# Design review: an antibody Fv against a YhbY family protein

The target is a YhbY family RNA-binding protein from the DPANN group, possibly a single domain of it.

Target sequence: MNLFAAKFQIGKQGVTDGVINSLNNAMKSHRQVRVSVLKSATRNREELKKIAENLKNKIKYKTSCRVIGYTIILIKTK

Starting Fv: VH: QVQLQQSGAELAKPGASVNLSCKASGYTNSIIYVHWVKQRPGQGLEWIGYIALGFDVTSYNQQFKDKATLTADKSSSTAYMQLSRLTYEDSSVYYCARIEIPIDDDGGVEVVWGTGTTVTVSS VL: DVLMTQIPLSLPVSLGDQASISCRSSQNLINSDGENHLEWYLQKPGQSPKLLIYKASNRYSGVPDRFSGSGSGTDFTLKISRVEAEDLGVYYCFQDYQDPYTFGSGTKLEIK

Here is the predicted structure of the unmutated complex.
Amino acid sequence: MNLFAAKFQIGKQGVTDGVINSLNNAMKSHRQVRVSVLKSATRNREELKKIAENLKNKIKYKTSCRVIGYTIILIKTK
Amino acid sequence: QVQLQQSGAELAKPGASVNLSCKASGYTNSIIYVHWVKQRPGQGLEWIGYIALGFDVTSYNQQFKDKATLTADKSSSTAYMQLSRLTYEDSSVYYCARIEIPIDDDGGVEVVWGTGTTVTVSS
Amino acid sequence: DVLMTQIPLSLPVSLGDQASISCRSSQNLINSDGENHLEWYLQKPGQSPKLLIYKASNRYSGVPDRFSGSGSGTDFTLKISRVEAEDLGVYYCFQDYQDPYTFGSGTKLEIK
Repeated sequence: MNLFAAKFQIGKQGVTDGVINSLNNAMKSHRQVRVSVLKSATRNREELKKIAENLKNKIKYKTSCRVIGYTIILIKTK
Repeated sequence: QVQLQQSGAELAKPGASVNLSCKASGYTNSIIYVHWVKQRPGQGLEWIGYIALGFDVTSYNQQFKDKATLTADKSSSTAYMQLSRLTYEDSSVYYCARIEIPIDDDGGVEVVWGTGTTVTVSS
Repeated sequence: DVLMTQIPLSLPVSLGDQASISCRSSQNLINSDGENHLEWYLQKPGQSPKLLIYKASNRYSGVPDRFSGSGSGTDFTLKISRVEAEDLGVYYCFQDYQDPYTFGSGTKLEIK
């Protein structure tokens, strides 16, 4: 019953094609993915929101997205 | 063992609607799913759907898409299921299940079932 | 839809017996990271269901070690090494690999 999420990190290189490919692959069978944004990437709240929107727009699945602390939560809608 | 509080038994006529509730309180640093499950008398379990609290995400078993409507009230941490256009086949026990997944530690996943709500459809 | 087939439908036992319950899925339940999307639930008489096993073989917190899950892909087994009175009820396998999520038909563990 959706007991687990796949976990990912974003560091100083930001949102790469590798990250997007890994997210798309994990979302084949995970309803939820979590992306921790490390200090090396940013601690600016506006940059964090832009990263979240960038992920949401680039992954091939439609998702609901929230930022909680420095973690981006993506849940498939369909 | 801890159980979620669910609303009391419902007696309804065919064609009516009922609203079931499930108090699914959780922690602020967790992702919470509330699943709904139907069990006809003496029968097995059927998955109805879930709602992800705070995300406006619902998912439905297609068989229940026109029967059940899942909502939640964030301020009270209460999940709701409306059953519409009731028939005798809707007479069942309806369970909710809360899945709580801490953002910082997914090893602490909590699964808590509700007490069940009996719905009886009778003319 | 993923069909979940349980065998047997009824399993009469004496207390202290070993019990074995089979679940077969119509589709492979392994995700991209090699994990099985299979859970086992117990519903004791007059009670709500309870989680026993997740990811095919991991015991949920507080579940006694006499319960063990095994199998992968499409074939899964739940074993109880020594049945106790509190273990009686209906056992369900469940998949959350693909929408709609589905339960098996159930296996009733009951006294001979």

The site combines the target's N-terminal segment (Met1 to Phe4), a helix end and loop (Ser29 to Arg31), and a strand surface carrying Gln32, Arg34, Ile68, Ile73 and Ile75. HC and LC mark the binder's heavy and light chains, each numbered sequentially. All structures and binding effects here come from computation, not experiment. Each variant is built on and compared with the template, the best design up to that point.

## 1. HC Tyr50 to Lys, HC Phe55 to Gln

With these mutations, the binder is predicted to grip the target far worse. In the template, HC Tyr50 hydrogen-bonds to target Arg31, and HC Phe55 lies across target Ser64, Arg66, Ile73 and Ile75. The variant cannot be placed reliably. Lysine may repel the arginine, and glutamine may be a poor cover for the isoleucines.

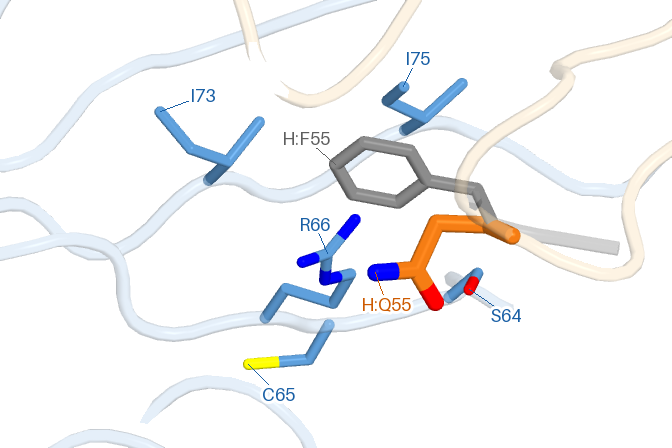
HC Phe55 to Gln, overlaid on the template's pose near target Arg66, Ile73 and Ile75, with the old side chain gray, the new one orange and target residues blue. Throughout, dashed lines are the polar contacts of just the one model drawn; the discussion ignores those that don't recur across predictions.

## 2. HC Phe55 to Asn, HC Ile101 to Phe

Under this pair, predicted binding is far worse. HC Ile101 normally contacts target Leu3, and its backbone bonds to target Arg34, but the variant has no dependable pose. Both polar replacements of HC Phe55 accompany a large loss, suggesting a need for hydrophobic cover, though neither is tested alone.

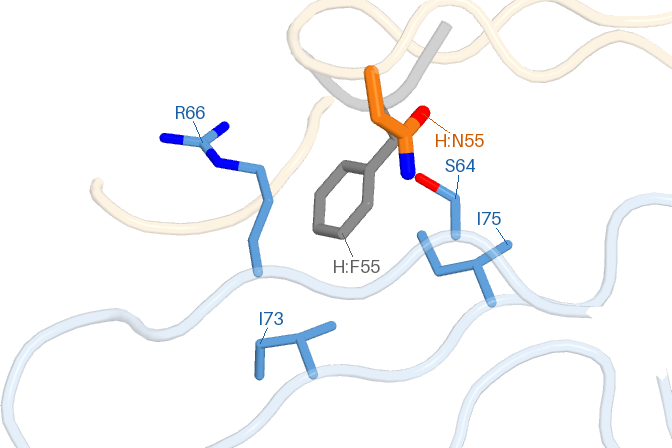
HC Phe55 to Asn, overlaid on the template's pose near target Ser64, Arg66, Ile73 and Ile75.

## 3. HC His35 to Tyr, HC Pro102 to Tyr

On this prediction, the two tyrosines would make binding weaker. HC Tyr35 keeps the histidine's contact and hydrogen bond with target Met1, but HC Tyr102 has no lasting contact. The pose shifts, and HC residues 101 to 103 lose their backbone bonds to target Arg34. The proline may help shape CDR-H3.

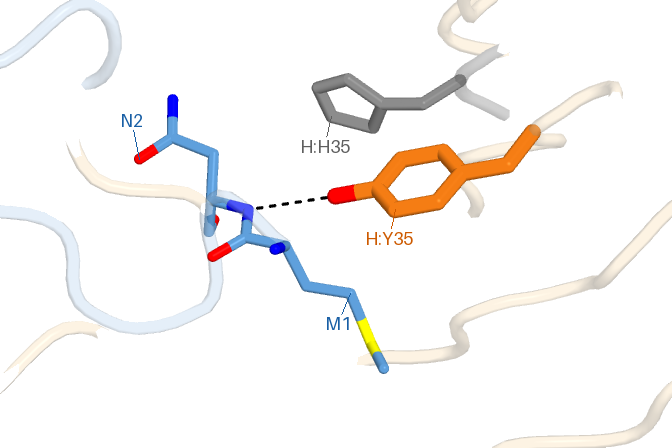
HC His35 to Tyr beside target Met1 and Asn2.

## 4. HC Asn29 to Tyr, HC Ala97 to Met

With these changes, the modelled grip is worse. HC Tyr29 reaches target Ile68, a contact the asparagine lacks. However, HC Met97 loses the alanine's faint contact with target Met1, and HC Ile99 and Trp113 also let go of it. The larger residue may distort the methionine's pocket.

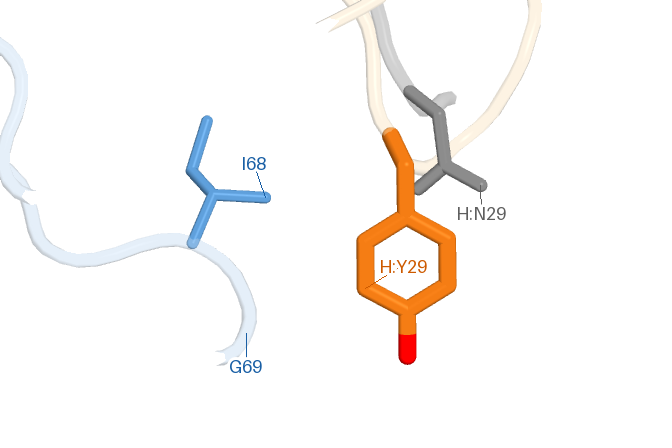
HC Asn29 to Tyr near target Ile68 and Gly69.

## 5. LC Glu39 to Leu

Under this mutation, computed binding is worse. The glutamate, in CDR-L1, hydrogen-bonds to the backbone of target Met1 and rests against target Leu3. Leucine cannot form that bond and only grazes Leu3, while HC His35 also loses its bond to Met1. The chain end appears to need a polar partner.

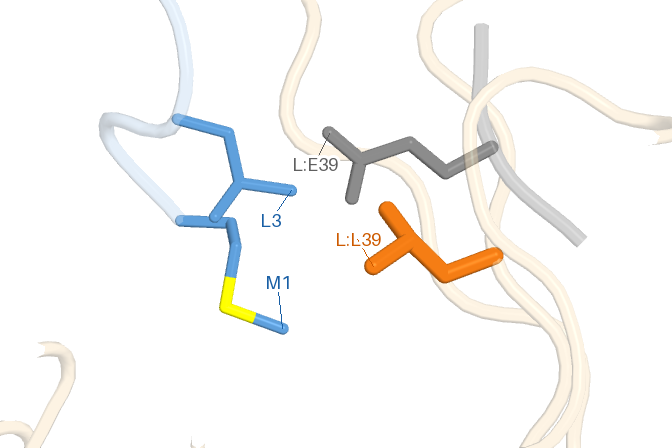
LC Glu39 to Leu beside target Met1 and Leu3.

## 6. LC Gln98 to Lys

On this prediction, LC Gln98 to Lys would make binding stronger. Neither residue holds a persistent target contact from this CDR-L3 position. HC Ile103 gains contact with target Ile73, but that distant change does not clearly explain the improvement. The variant becomes the template.

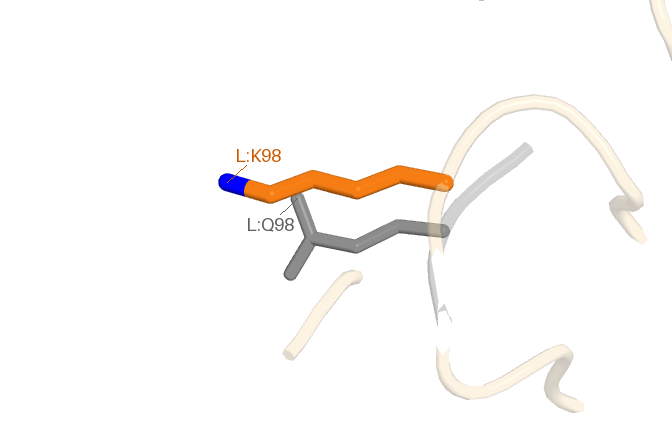
LC Gln98 to Lys, with no target residue near enough to show.

## 7. LC Glu39 to Leu

With this mutation on the new template, the predicted grip is far worse. Leucine now keeps the contact with target Leu3, yet the bonds from LC Glu39 and HC His35 to the target Met1 backbone again vanish. Hydrophobic contact apparently cannot replace this polar anchoring.

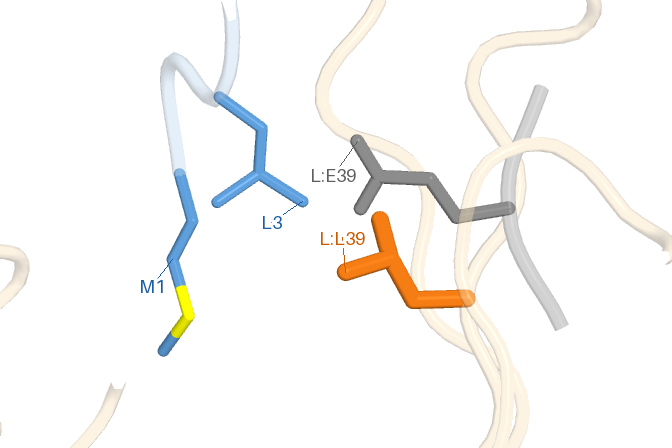
LC Glu39 to Leu next to target Met1 and Leu3.

## 8. LC Asp99 to Tyr, LC Tyr101 to Asp

Under this exchange in CDR-L3, predicted binding is better. The salt bridge to target Arg31 moves from LC Asp99 to LC Asp101, at the cost of the old tyrosine's contacts with target Asn2. LC Tyr99 lies against Arg31 and hydrogen-bonds to it, and LC Asp96 adds a backbone bond there. Surrounding the arginine more fully may outweigh bonds lost elsewhere. Both mutations join the template.

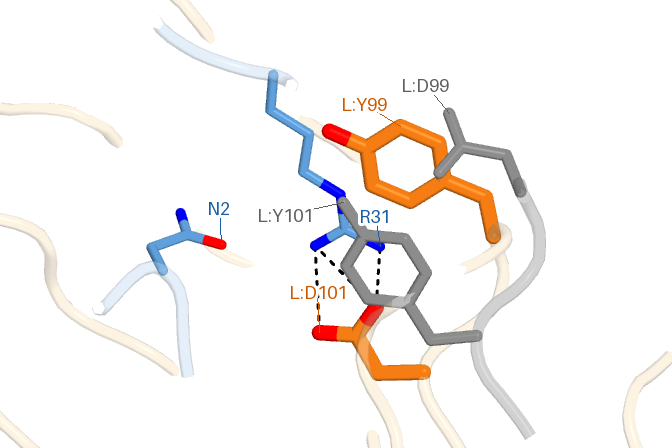
LC Asp99 to Tyr and LC Tyr101 to Asp around target Asn2 and Arg31.

## 9. HC Ile103 to Tyr

On this prediction, HC Ile103 to Tyr would leave binding about the same. Tyrosine preserves the backbone bond to target Arg34 and the contacts with target Ile68 and Ile73, giving up target Thr71. Either side chain seems adequate for this patch, and the template keeps isoleucine.

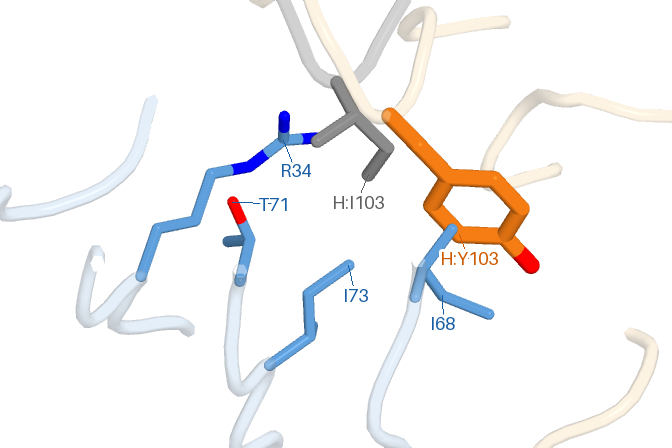
HC Ile103 to Tyr among target Arg34, Ile68, Thr71 and Ile73.

## 10. HC Tyr50 to Leu, LC Phe94 to Trp

With this pair, the binder is expected to grip worse. HC Tyr50 now sits against target Asn2, which leucine only brushes. LC Trp94 contacts target Met1 as the phenylalanine does. Lost reach at HC position 50 or crowding around the methionine could be responsible.

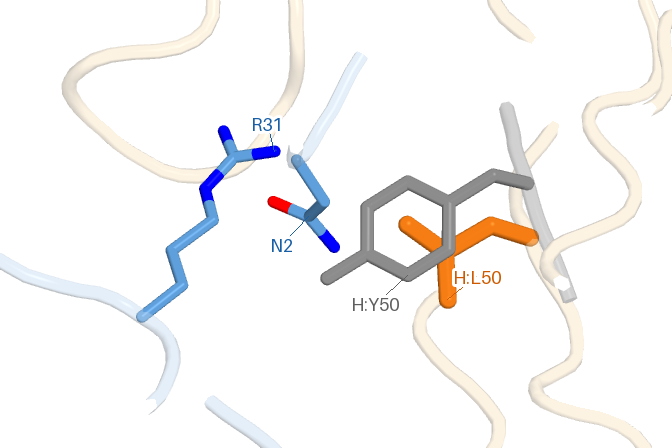
HC Tyr50 to Leu near target Asn2 and Arg31.

## 11. HC Tyr50 to Thr, HC Ala97 to Trp

Under these mutations, modelled binding is far worse. HC Thr50 contacts target Met1 instead of Asn2. HC Trp97 makes no stable target contact, while HC Trp113 and LC Phe94 lose theirs with Met1. As with HC Met97, added bulk seems to disturb the pocket, although the missing tyrosine may contribute.

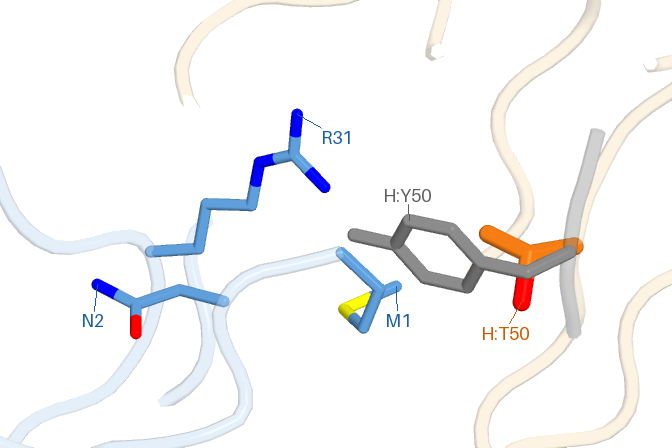
HC Tyr50 to Thr near target Met1, Asn2 and Arg31.

## 12. HC Ile31 to Tyr, LC Tyr99 to Ser

On this prediction, the pair would make binding far stronger. HC Ile31, in CDR-H1, contacts only target Ile73. Tyrosine spreads over target Arg34, Ile68, Ile73 and Ile75 and hydrogen-bonds to target Gln32 and Arg34, plausibly suiting this mixed polar and hydrophobic surface. LC Ser99 gives up nearly all contact with target Arg31, while HC His35 regains its bond to target Met1. Both mutations enter the template.

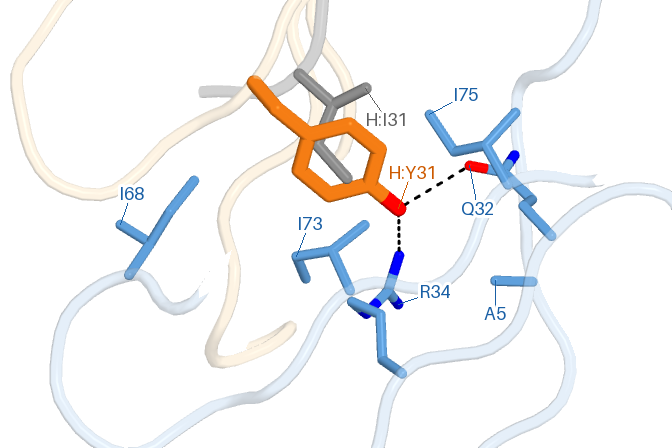
HC Ile31 to Tyr among target Gln32, Arg34, Ile68, Ile73 and Ile75.

## 13. HC Tyr31 to Met, HC Ile101 to Gln

With these mutations, the computed grip is worse. HC Met31 retains only the contact with target Ile73. HC Gln101, replacing a loosely engaged isoleucine, meets target Leu3 and hydrogen-bonds to target Gln32, Arg34 and the Asn2 backbone. These bonds may only partly offset the lost tyrosine.

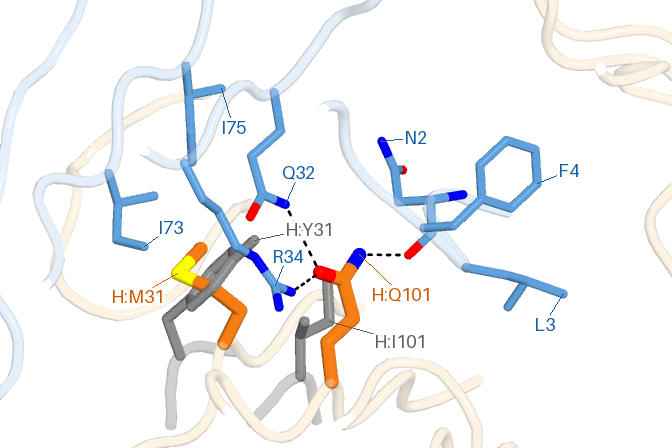
HC Tyr31 to Met and HC Ile101 to Gln near target Asn2, Leu3, Gln32, Arg34 and Ile73.

## 14. HC Ile103 to Leu, LC Asn31 to His

Under this pair, predicted binding is worse. HC Leu103 keeps target Ile68 and trades target Thr71 for Ile73. LC His31 keeps target Ser29 but moves from target His30 to Lys28. HC Tyr31 loses its bond to target Arg34, and LC Ser32 its bond to His30. Either disruption could account for the decline.

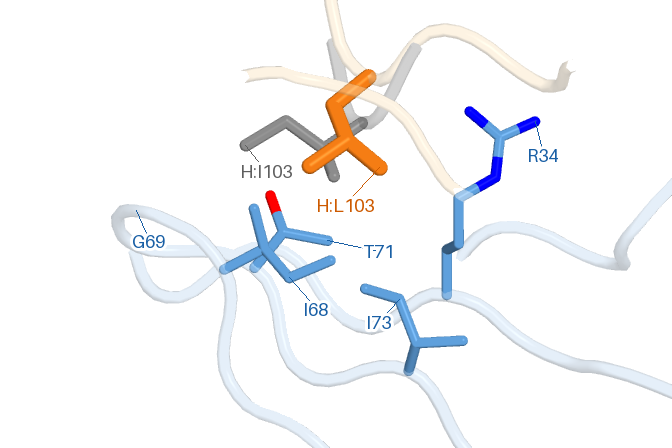
HC Ile103 to Leu near target Arg34, Ile68, Thr71 and Ile73.

## 15. HC Tyr31 to Phe

On this prediction, HC Tyr31 to Phe would make binding far weaker. Removing just the hydroxyl eliminates the hydrogen bonds to target Gln32 and Arg34. The ring also leaves target Arg34, Ile68 and Ile73, resting on Gln32 and Ile75. The hydroxyl therefore appears both to bond and to position the ring.

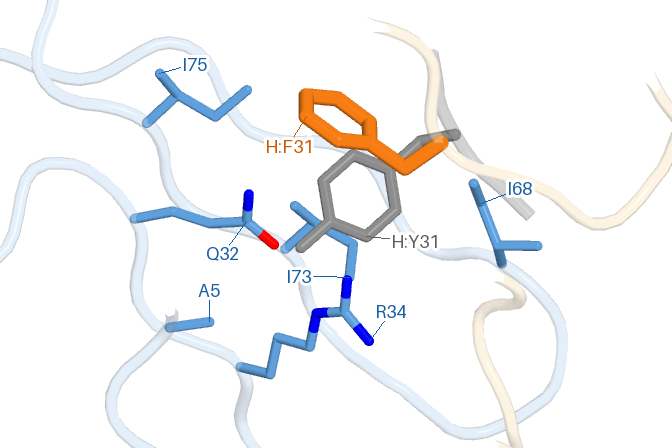
HC Tyr31 to Phe among target Gln32, Arg34, Ile68, Ile73 and Ile75.

## 16. HC Ile99 to Leu, LC Asp96 to Leu

With these two leucines, the predicted grip is far worse. In the template, HC Ile99 contacts target Met1 and Leu3, and LC Asp96 hydrogen-bonds to the backbone of target Met1 and Asn2. No trustworthy pose emerges for the variant. Losing the carboxylate is the likelier cause, but it is not isolated.

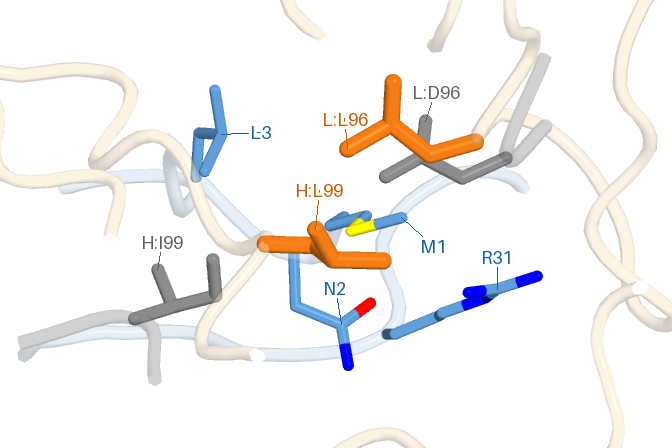
LC Asp96 to Leu and HC Ile99 to Leu, overlaid on the template's pose near target Met1, Asn2, Leu3 and Arg31.

## 17. HC Leu53 to Phe, HC Ile101 to Leu

Under these mutations, computed binding is essentially unaffected. HC position 53 only skims target Arg66 with either residue. HC Leu101 meets target Leu3 more fully than isoleucine does, but HC Val111 loses that contact. The rearrangement seems roughly even, and the template stands.

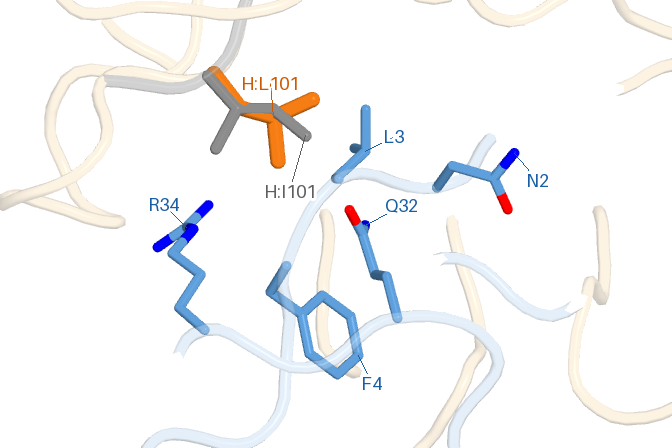
HC Ile101 to Leu near target Asn2, Leu3, Gln32 and Arg34.

## 18. HC Ile99 to Phe, LC Asn36 to His

On this prediction, the pair would make binding far weaker. HC Phe99 still contacts target Met1 and Leu3, and LC His36, like asparagine, stays at the fringe of target Phe4. HC His35 loses its bond to Met1 and HC Val111 its contact with Leu3. The ring may crowd the N-terminus, though the contacts hardly explain so large a drop.

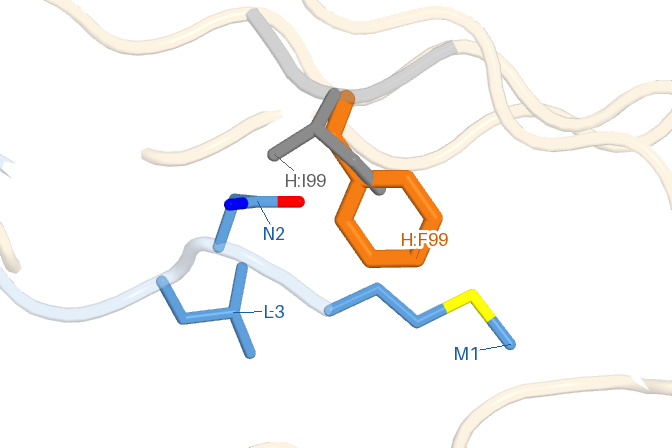
HC Ile99 to Phe beside target Met1, Asn2 and Leu3.

## The resulting design

Variant 12 is the best overall, with a confidently modelled interface and far better predicted binding than the start. Its net mutations are HC Ile31 to Tyr, LC Gln98 to Lys, LC Asp99 to Ser and LC Tyr101 to Asp.

Final Fv: VH: QVQLQQSGAELAKPGASVNLSCKASGYTNSYIYVHWVKQRPGQGLEWIGYIALGFDVTSYNQQFKDKATLTADKSSSTAYMQLSRLTYEDSSVYYCARIEIPIDDDGGVEVVWGTGTTVTVSS VL: DVLMTQIPLSLPVSLGDQASISCRSSQNLINSDGENHLEWYLQKPGQSPKLLIYKASNRYSGVPDRFSGSGSGTDFTLKISRVEAEDLGVYYCFQDYKSPDTFGSGTKLEIK

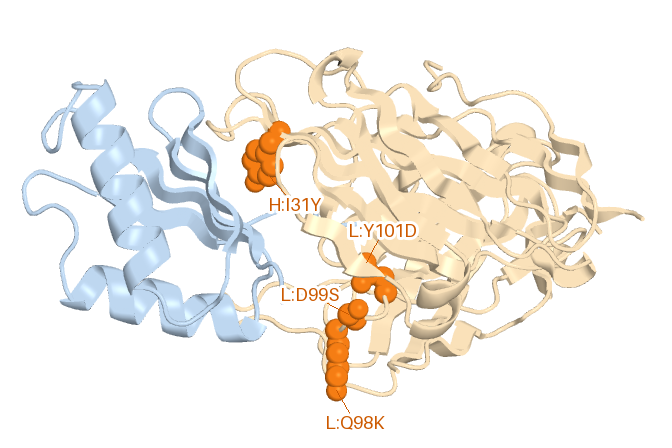
The whole final complex, with the target pale blue, the binder pale orange and side chains that differ from the start as orange spheres.

## What this target wants

At the target's N-terminus, the predictions favor a snug pocket with polar anchors. LC Glu39, LC Asp96 and HC His35 bond to the backbone, while HC Ile99, HC Trp113, LC Phe94 and LC Phe103 surround target Met1. The glutamate has the most direct support, from single mutations on two templates.

On the strand surface, they favor tyrosine at HC 31, its hydroxyl serving target Gln32 and Arg34 while its ring covers the isoleucines. HC Phe55 and either isoleucine or tyrosine at HC 103 extend that cover. Target Arg31 appears well served by a carboxylate at LC 101, and target Asn2 by HC Tyr50.

The predictions argue against removing the HC Tyr31 hydroxyl or putting leucine at LC 39. On the weaker evidence of paired mutations, they also disfavor losing LC Asp96, HC Tyr50 or HC Pro102, placing a polar residue at HC 55, and adding bulk around target Met1 at HC 97 or HC 99.